Substitutions in a minibinder against a Bacillaceae UPF0298 protein

The target is UPF0298 protein SAMN05192534_10195 from Bacillaceae, or possibly one domain of it: MFQERAGMAVWLHSVKLARQLRKYGVVHYVSKRMKYAVVYCNKSDIEQTVQSLEALPFVKKVEPSMKPDISTEFSGPVHPREKQFDYNVGI

The starting design is a minibinder of 63 residues: QIEFDEDLRDFIHLSQIIFRRLLKLGLSEDEARKEVRILFQVFGDEFPGISFDEFFNEVIKLQ

Backbone model:
Amino acid sequence: MFQERAGMAVWLHSVKLARQLRKYGVVHYVSKRMKYAVVYCNKSDIEQTVQSLEALPFVKKVEPSMKPDISTEFSGPVHPREKQFDYNVGI
Amino acid sequence: QIEFDEDLRDFIHLSQIIFRRLLKLGLSEDEARKEVRILFQVFGDEFPGISFDEFFNEVIKLQ
């Protein structure tokens, strides 16, 4: 409830300008080998930050962590493991 | 069912995103695991109650 930050994987065409990402949030890690950065910003800024980052020419794609609501997707198939084990646990 | 702090849940989800993308980019599971370990080391002090093995089990836990 005091959590107010959200993370993003920022995939880059080149790490050459990765320092510029510091204008958009806190850059915790840059992987030169895999060409991505981990950036955190305020949750309230996440949509704007994603749009701004994706507009940068050296940025390939931004994937925010966004808190998933539900991921058990609907699958209730019989024997395929659609990962629906929890059946909504029902807490 | 483990009850995680919201920040930890978000970090797990971010790591899942990165892990899956790395596999699609051609890394082996071992190489992708090493990358996720780096992420955990960068943030691990923020989440003192979980070990890397426990964390990684959540990262590979597909839906």
């Amino acid at each position: 409830m005091f959590q107010e930050r959200a993370g993003m994987a920022v995939w880059l065409h080149s790490v050459k300008l990765a320092r510029q990402l510091r204008k958009y949030g806190v850059v915790h890690y840059v992987s030169k080998r895999m060409k991505y950065a981990v950036v955190y910003c305020n949750k309230s800024d996440i949509e704007q930050t994603v749009q701004s980052l994706e507009a940068l020419p050296f940025v390939k794609k931004v994937e925010p962590s966004m808190k998933p609501d539900i991921s058990t997707e609907f699958s209730g198939p019989v024997h395929p493991r659609e990962k629906q084990f929890d059946y909504n646990v029902g807490i | 069912q483990i009850e995680f702090d919201e920040d930890l849940r978000d970090f797990i989800h971010l790591s899942q995103i990165i892990f899956r993308r790395l596999l699609k980019l051609g890394l082996s599971e071992d190489e992708a695991r090493k990358e996720v370990r780096i992420l955990f080391q960068v943030f691990g002090d923020e989440f003192p109650g979980i070990s890397f093995d426990e964390f990684f089990n959540e990262v590979i836990k597909l839906q």

All structures and binding outcomes here are predictions, with no affinity measurements behind them.

The site lies mostly on the target's strands. Ala9, Trp11, Tyr29, Tyr36, Val38 and Tyr40 form a largely hydrophobic surface, extended by Met34 from a loop and accompanied by polar residues such as His28, Ser31, Lys61, Glu63 and Ser65. The binder lays two helices across it. Helix 1 brings Leu14, Ile17, Ile18, Arg21 and Leu22, helix 2 brings Glu35, Ile38, Leu39, Val42 and Phe43, and Leu27 sits in the loop between them. Each trial is made from the best design so far and compared with it.

1. L22S sharply reduces predicted binding. In helix 1, the binder's Leu22 rests against target Trp11 and Met34, whereas serine only grazes Met34. Binder Ile18 also loses its contact with target Ala9. A small hydroxyl side chain probably cannot cover the indole and thioether as leucine does, so Leu22 is retained.

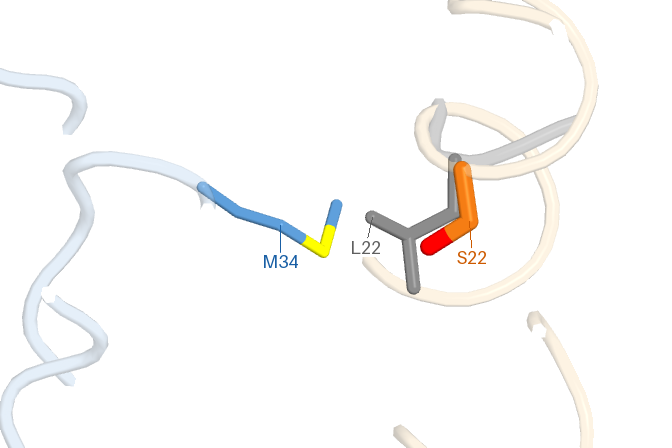
L22S beside target Met34, with the old binder laid onto the new pose, the old side chain in gray, the new one in orange and the target residue in blue. These views use one predicted model apiece and draw its polar contacts as dashes; some don't hold up in repeat predictions, and the text doesn't count them.

2. With F43I, predicted binding is essentially unchanged. The binder's Phe43, in helix 2, lies against target His28, Val38 and Tyr40. Isoleucine keeps His28 and Val38 but gives up Tyr40, which suggests that the full reach of the ring is dispensable. The starting design remains the best design so far.

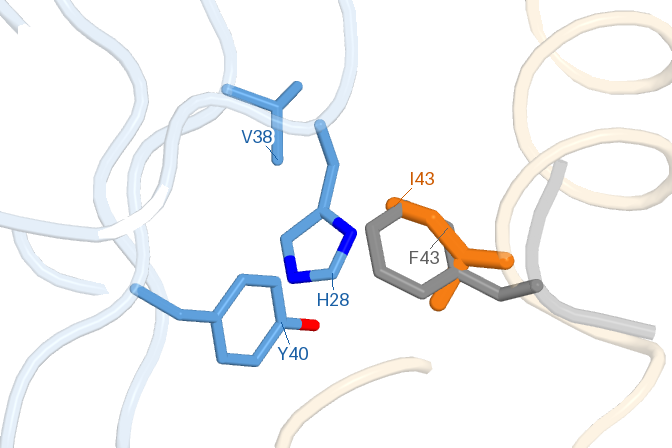
F43I with target His28, Val38 and Tyr40, the old binder superposed on the new pose.

3. F4L/I17T/L27V leaves predicted affinity about where it was. Binder position 4 has no lasting contact with the target in either form, Thr17 meets target Glu63 as isoleucine did, and Val27 still reaches target Met34. The pose shifts, and binder Leu25 comes against target Trp11. The smaller side chains seem to be accommodated, but none is carried forward.

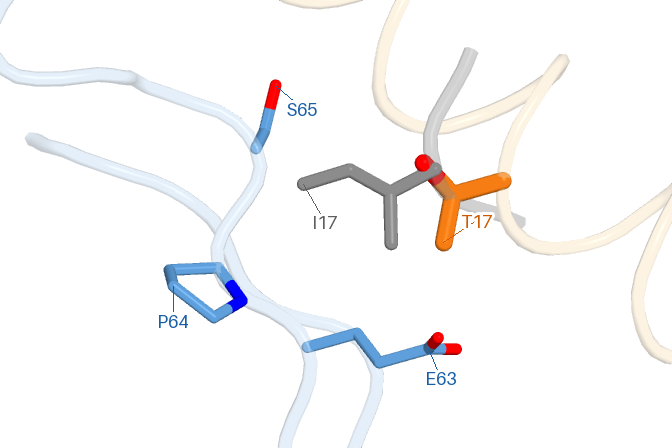
I17T near target Glu63, Pro64 and Ser65.

4. For F11E/I18H/E46L, predicted affinity decreases steeply, and the binder can no longer be placed reliably. Its Phe11 and Glu46 had only marginal contacts, with target Tyr40 and Arg5 respectively, while Ile18 sat among target Ala9, Trp11 and Tyr36. A polar histidine in that hydrophobic spot is a plausible cause, though its effect cannot be separated from the other substitutions. The set is dropped.

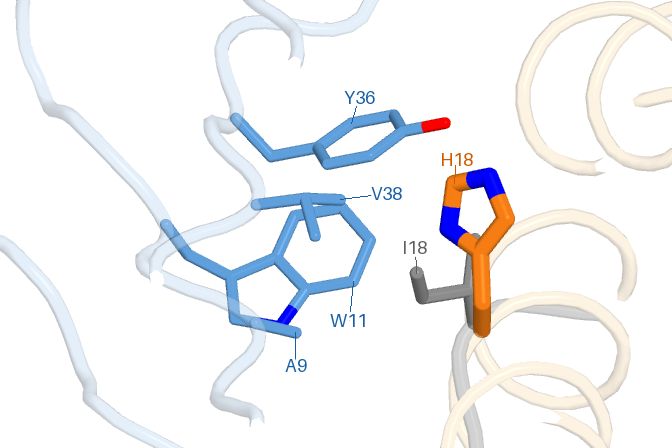
I18H with target Ala9, Trp11, Tyr36 and Val38, the variant laid onto the earlier design's pose.

5. R21W reduces predicted binding. The binder's Arg21 does two jobs from helix 1, lying along target Trp11 and Lys61 and forming a salt bridge with target Glu63. Tryptophan preserves the packing and removes a positive charge close to Lys61, but it cannot make the bridge. That ion pair appears to be worth more than relief from the repulsion, and arginine stays.

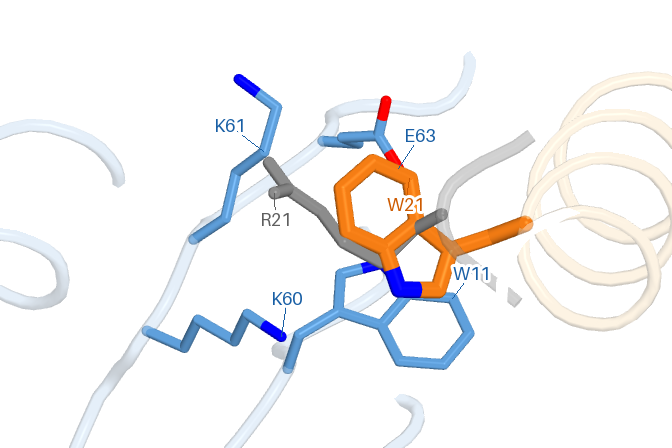
R21W among target Trp11, Lys60, Lys61 and Glu63.

6. D7P increases predicted affinity. Early in helix 1, the binder's Asp7 only brushed target Gln3 and Arg5. Proline settles against target Met1, and the neighbouring binder Glu6 gains a salt bridge with target Lys43. Proline is often comfortable in the first turn of a helix, and its rigidity may help to position Glu6. This variant becomes the best design so far.

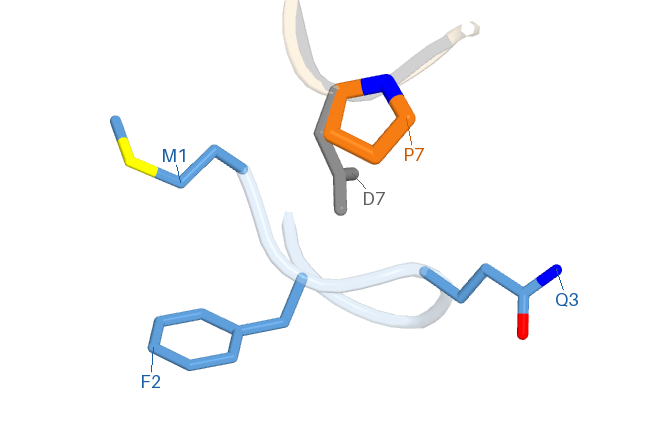
D7P with target Met1, Phe2 and Gln3, the old binder overlaid on the new pose.

7. F4L/K24R/V42A makes no appreciable difference to predicted binding. Binder position 4 stays out of the interface, and Arg24 makes only glancing contact with target Glu63. In helix 2, Val42 touched target His28 and Tyr29, while alanine keeps just Tyr29. New contacts from binder Leu14 to target Val38 and from binder Glu35 to target Met34 may offset that loss. The set is not kept.

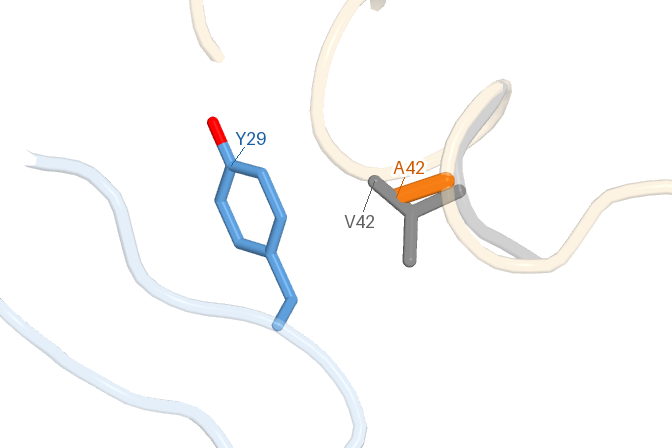
V42A beside target Tyr29, the old binder superposed on the new pose.

8. After L27I, predicted binding is effectively unchanged. Either isomer at this binder loop position lies against target Met34, as valine did in trial 3. The flexible methionine seems to accept aliphatic partners of different shapes, and Leu27 is left in place.

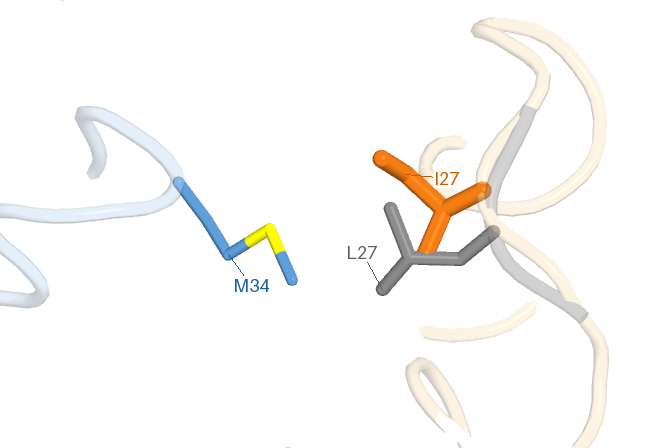
L27I next to target Met34.

9. F4L/K34R/I38D holds predicted affinity roughly level. Binder positions 4 and 34 make no persistent target contact, and Asp38 lies against target Tyr29 as isoleucine did. Tolerance of a charge suggests that this part of helix 2 is partly exposed to solvent, although new contacts elsewhere, including binder Leu39 with target Val38, could mask a cost. None of the three is adopted.

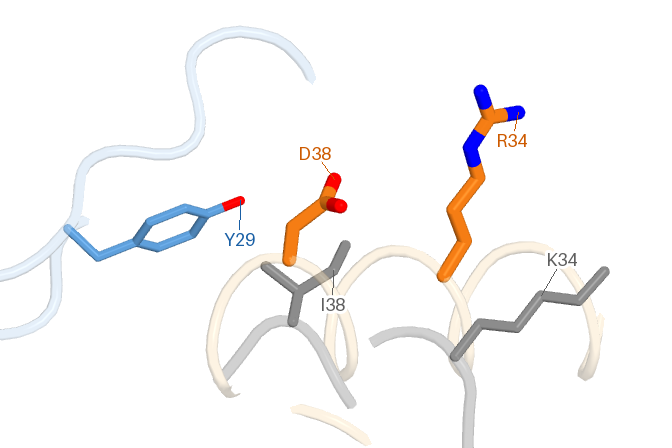
I38D and K34R, shown with target Tyr29.

10. F43V leaves predicted binding much the same. In the best design so far, binder Phe43 reaches target Met1 as well as His28, Val38 and Tyr40. Valine only skims the surface, and binder Leu39 and Val42 lose contact with target Tyr29 and His28 respectively. The contacts alone would suggest a penalty, so this packing apparently contributes little. Phe43 is retained.

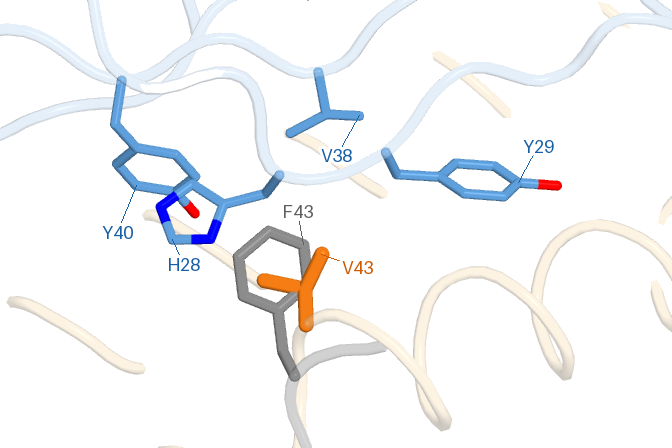
F43V with target His28, Tyr29, Val38 and Tyr40, the old binder laid onto the new pose.

11. With L23M, predicted affinity hardly moves. Although binder position 23 follows Leu22 in helix 1, neither leucine nor methionine there engages the target consistently. One step along a helix turns a side chain by about 100 degrees, so neighbours can have very different roles. The substitution is set aside.

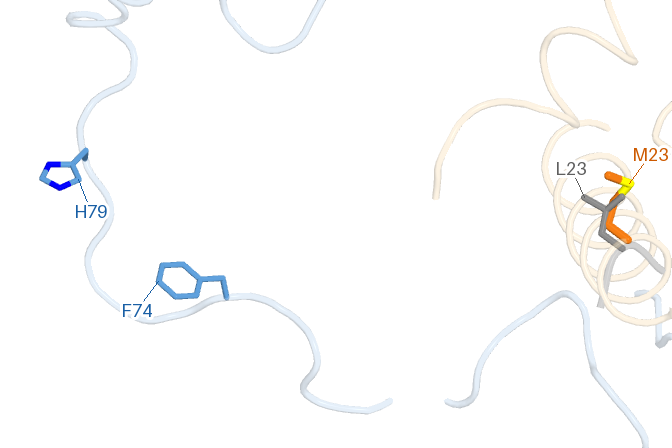
L23M, shown with target Phe74 and His79.

12. F43M gives no clear change in predicted binding. Methionine keeps the ring's contacts with target His28 and Tyr40 and loses Met1 and Val38, while binder Leu39 takes up the contact with Val38. Like isoleucine and valine, it seems an adequate nonpolar replacement, but it does not displace the best design so far.

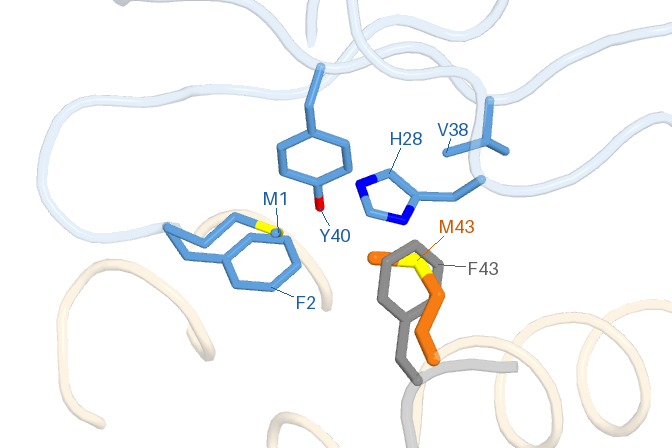
F43M with target Met1, Phe2, His28, Val38 and Tyr40.

13. R21A/E35L/F43I greatly reduces predicted binding, leaving no trustworthy model of the complex. Alanine cannot form binder Arg21's salt bridge with target Glu63, and leucine cannot replace the hydrogen bonds from binder Glu35 to the hydroxyls of target Tyr29, Ser31 and Tyr36. Since F43I was neutral in trial 2, the polar losses are the likelier cause, in unknown proportions. The variant is discarded.

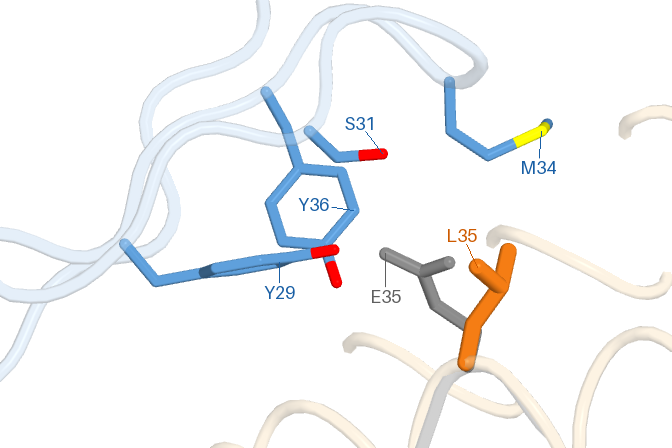
E35L with target Tyr29, Ser31, Met34 and Tyr36, the variant placed on the earlier design's pose.

14. For K24R, predicted binding is about the same. The substitution preserves a positive charge on binder helix 1, and neither side chain holds a contact with the target. Arginine's extra hydrogen-bonding capacity seems to find no regular partner, so Lys24 remains.

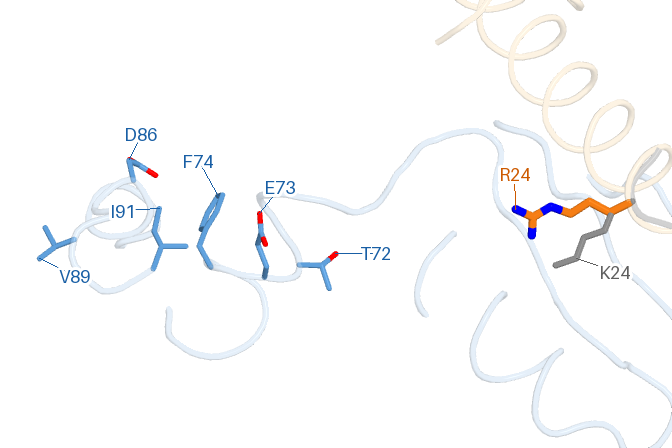
K24R, shown with target Thr72, Glu73, Phe74, Asp86, Val89 and Ile91.

15. I18W causes a large decrease in predicted affinity. Binder Ile18 fits among target Ala9, Trp11 and Tyr36, and with tryptophan there no dependable pose emerges. The indole is hydrophobic but probably too bulky for the space. This single substitution shows that position 18 is sensitive in its own right, and isoleucine is kept.

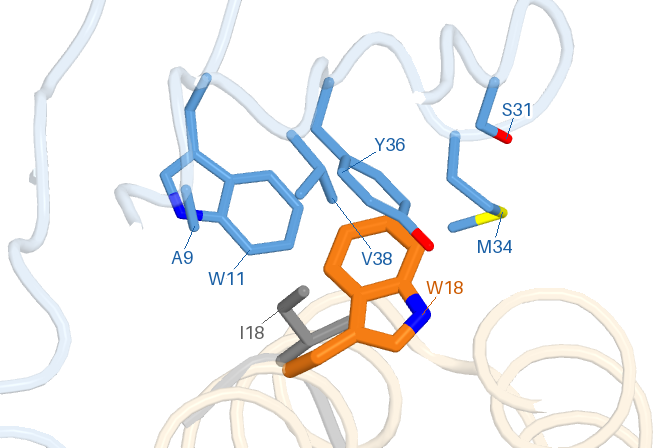
I18W with target Ala9, Trp11, Ser31, Met34, Tyr36 and Val38, the variant laid onto the earlier design's pose.

16. L62Y has no evident effect on predicted binding. The residue sits in a loop at the binder's C terminus and makes no sustained target contact as either leucine or tyrosine. The added ring and hydroxyl presumably have nothing to work with, and the substitution is not taken forward.

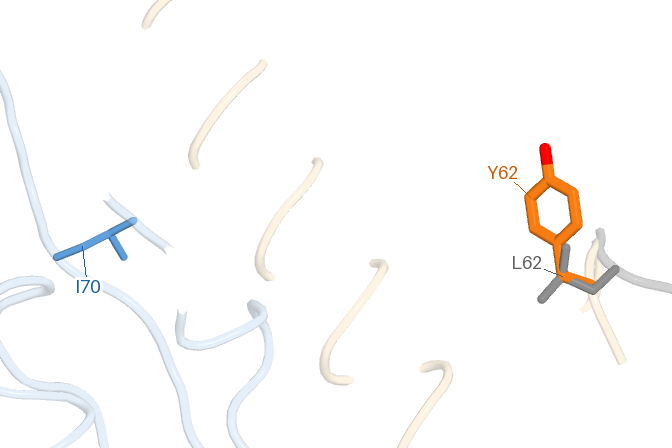
L62Y, shown with target Ile70.

17. With D5T/F43M/E46H, predicted binding is improved. Binder loop position 5 stays clear of the target, Met43 contacts target His28 and Tyr40, and position 46 exchanges contact with target Met1 for a light touch on His28. Binder Glu35 and Leu39 gain packing against target Met34 and Val38 respectively. F43M alone was neutral, so the gain presumably needs D5T, E46H or some combination of the three. Both remove a negative charge, but the contacts offer no clear explanation. All three substitutions enter the best design so far.

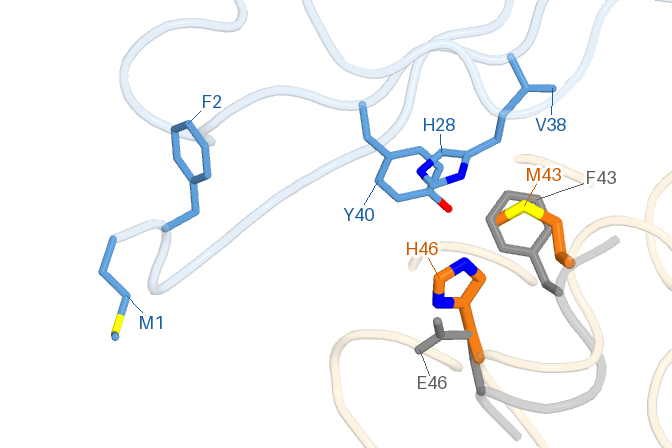
F43M and E46H with target Met1, Phe2, His28, Val38 and Tyr40.

18. F11S/L39V/V42F decreases predicted affinity. Binder position 11 still only grazes target Tyr40, Val39 trades target Tyr29 for Tyr36, and Phe42 keeps Tyr29 while adding a backbone hydrogen bond with target His28. Meanwhile binder Ile18 loses target Trp11, and binder Met43 loses His28. Redistributing bulk may seat the helices less well, but no one substitution can be blamed, and the set is dropped.

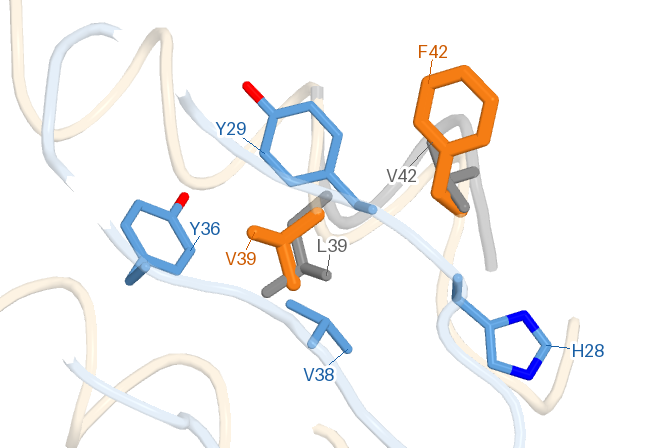
L39V and V42F with target His28, Tyr29, Tyr36 and Val38, the old binder overlaid on the new pose.

19. After E6D/F11V/I17K, predicted binding is reduced. The binder's shorter Asp6 loses the salt bridge with target Lys43 and sits near the like charge of target Glu4. Lys17 gives up isoleucine's contact with target Glu63 and hydrogen bonds to the backbone of target Pro64, while Val11 remains marginal at target Tyr40. The poorer charge pairing is a reasonable suspect, though it is not tested alone. These substitutions are not kept.

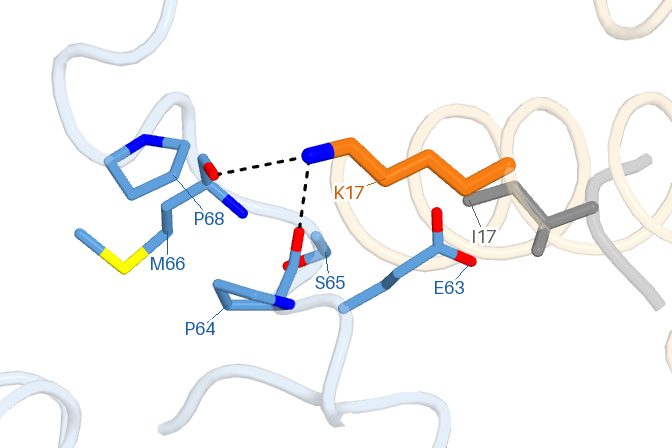
I17K near target Glu63, Pro64, Ser65, Met66 and Pro68.

The best design overall comes from trial 17 and carries D5T/D7P/F43M/E46H. Its predicted binding is improved over the starting design, and its interface is modelled with confidence.

Its sequence is: QIEFTEPLRDFIHLSQIIFRRLLKLGLSEDEARKEVRILFQVMGDHFPGISFDEFFNEVIKLQ

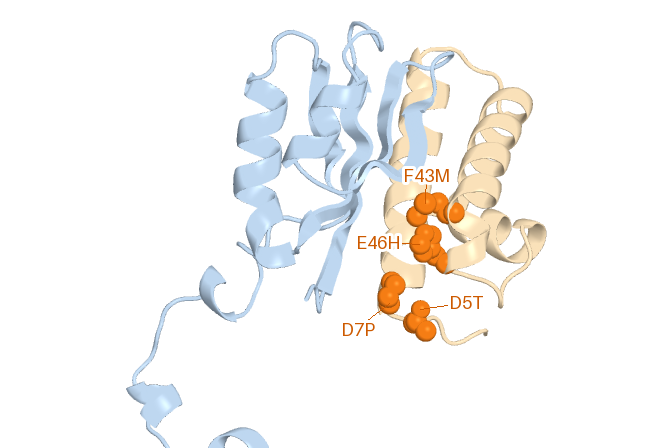
The whole final complex, with the target in pale blue, the binder in pale orange and the side chains changed by D5T/D7P/F43M/E46H as orange spheres.

Against this target, the predictions favor well-fitted aliphatic side chains on helix 1. The clearest cases are binder Ile18, among target Ala9, Trp11 and Tyr36, and binder Leu22, against target Trp11 and Met34. A bulky ring at 18 or a small polar residue at 22 is strongly disfavored. Binder Leu14 also covers a broad patch around target Ala9 and Tyr40, although it is never varied.

Around that core, the predictions favor keeping the polar partnerships: binder Arg21 with target Glu63, binder Glu35 with target Tyr29, Ser31 and Tyr36, and binder Glu6 with target Lys43. Only Arg21 is tested by a single substitution, so the case for the glutamates is less direct. Proline at binder position 7 is favored, as is the combination of Thr5, Met43 and His46.

There is more freedom at binder positions 27 and 43, which accept several nonpolar side chains, and little predicted gain from the changes tried at 4, 23, 24, 34 and 62. Binder Phe11 deserves caution despite its slight target contact, since every variant replacing it has reduced predicted binding, always alongside other substitutions. Above all, the predictions favor designs that avoid crowding or uncovering the surface around target Trp11 and that leave the nearby salt bridge and hydrogen bonds intact.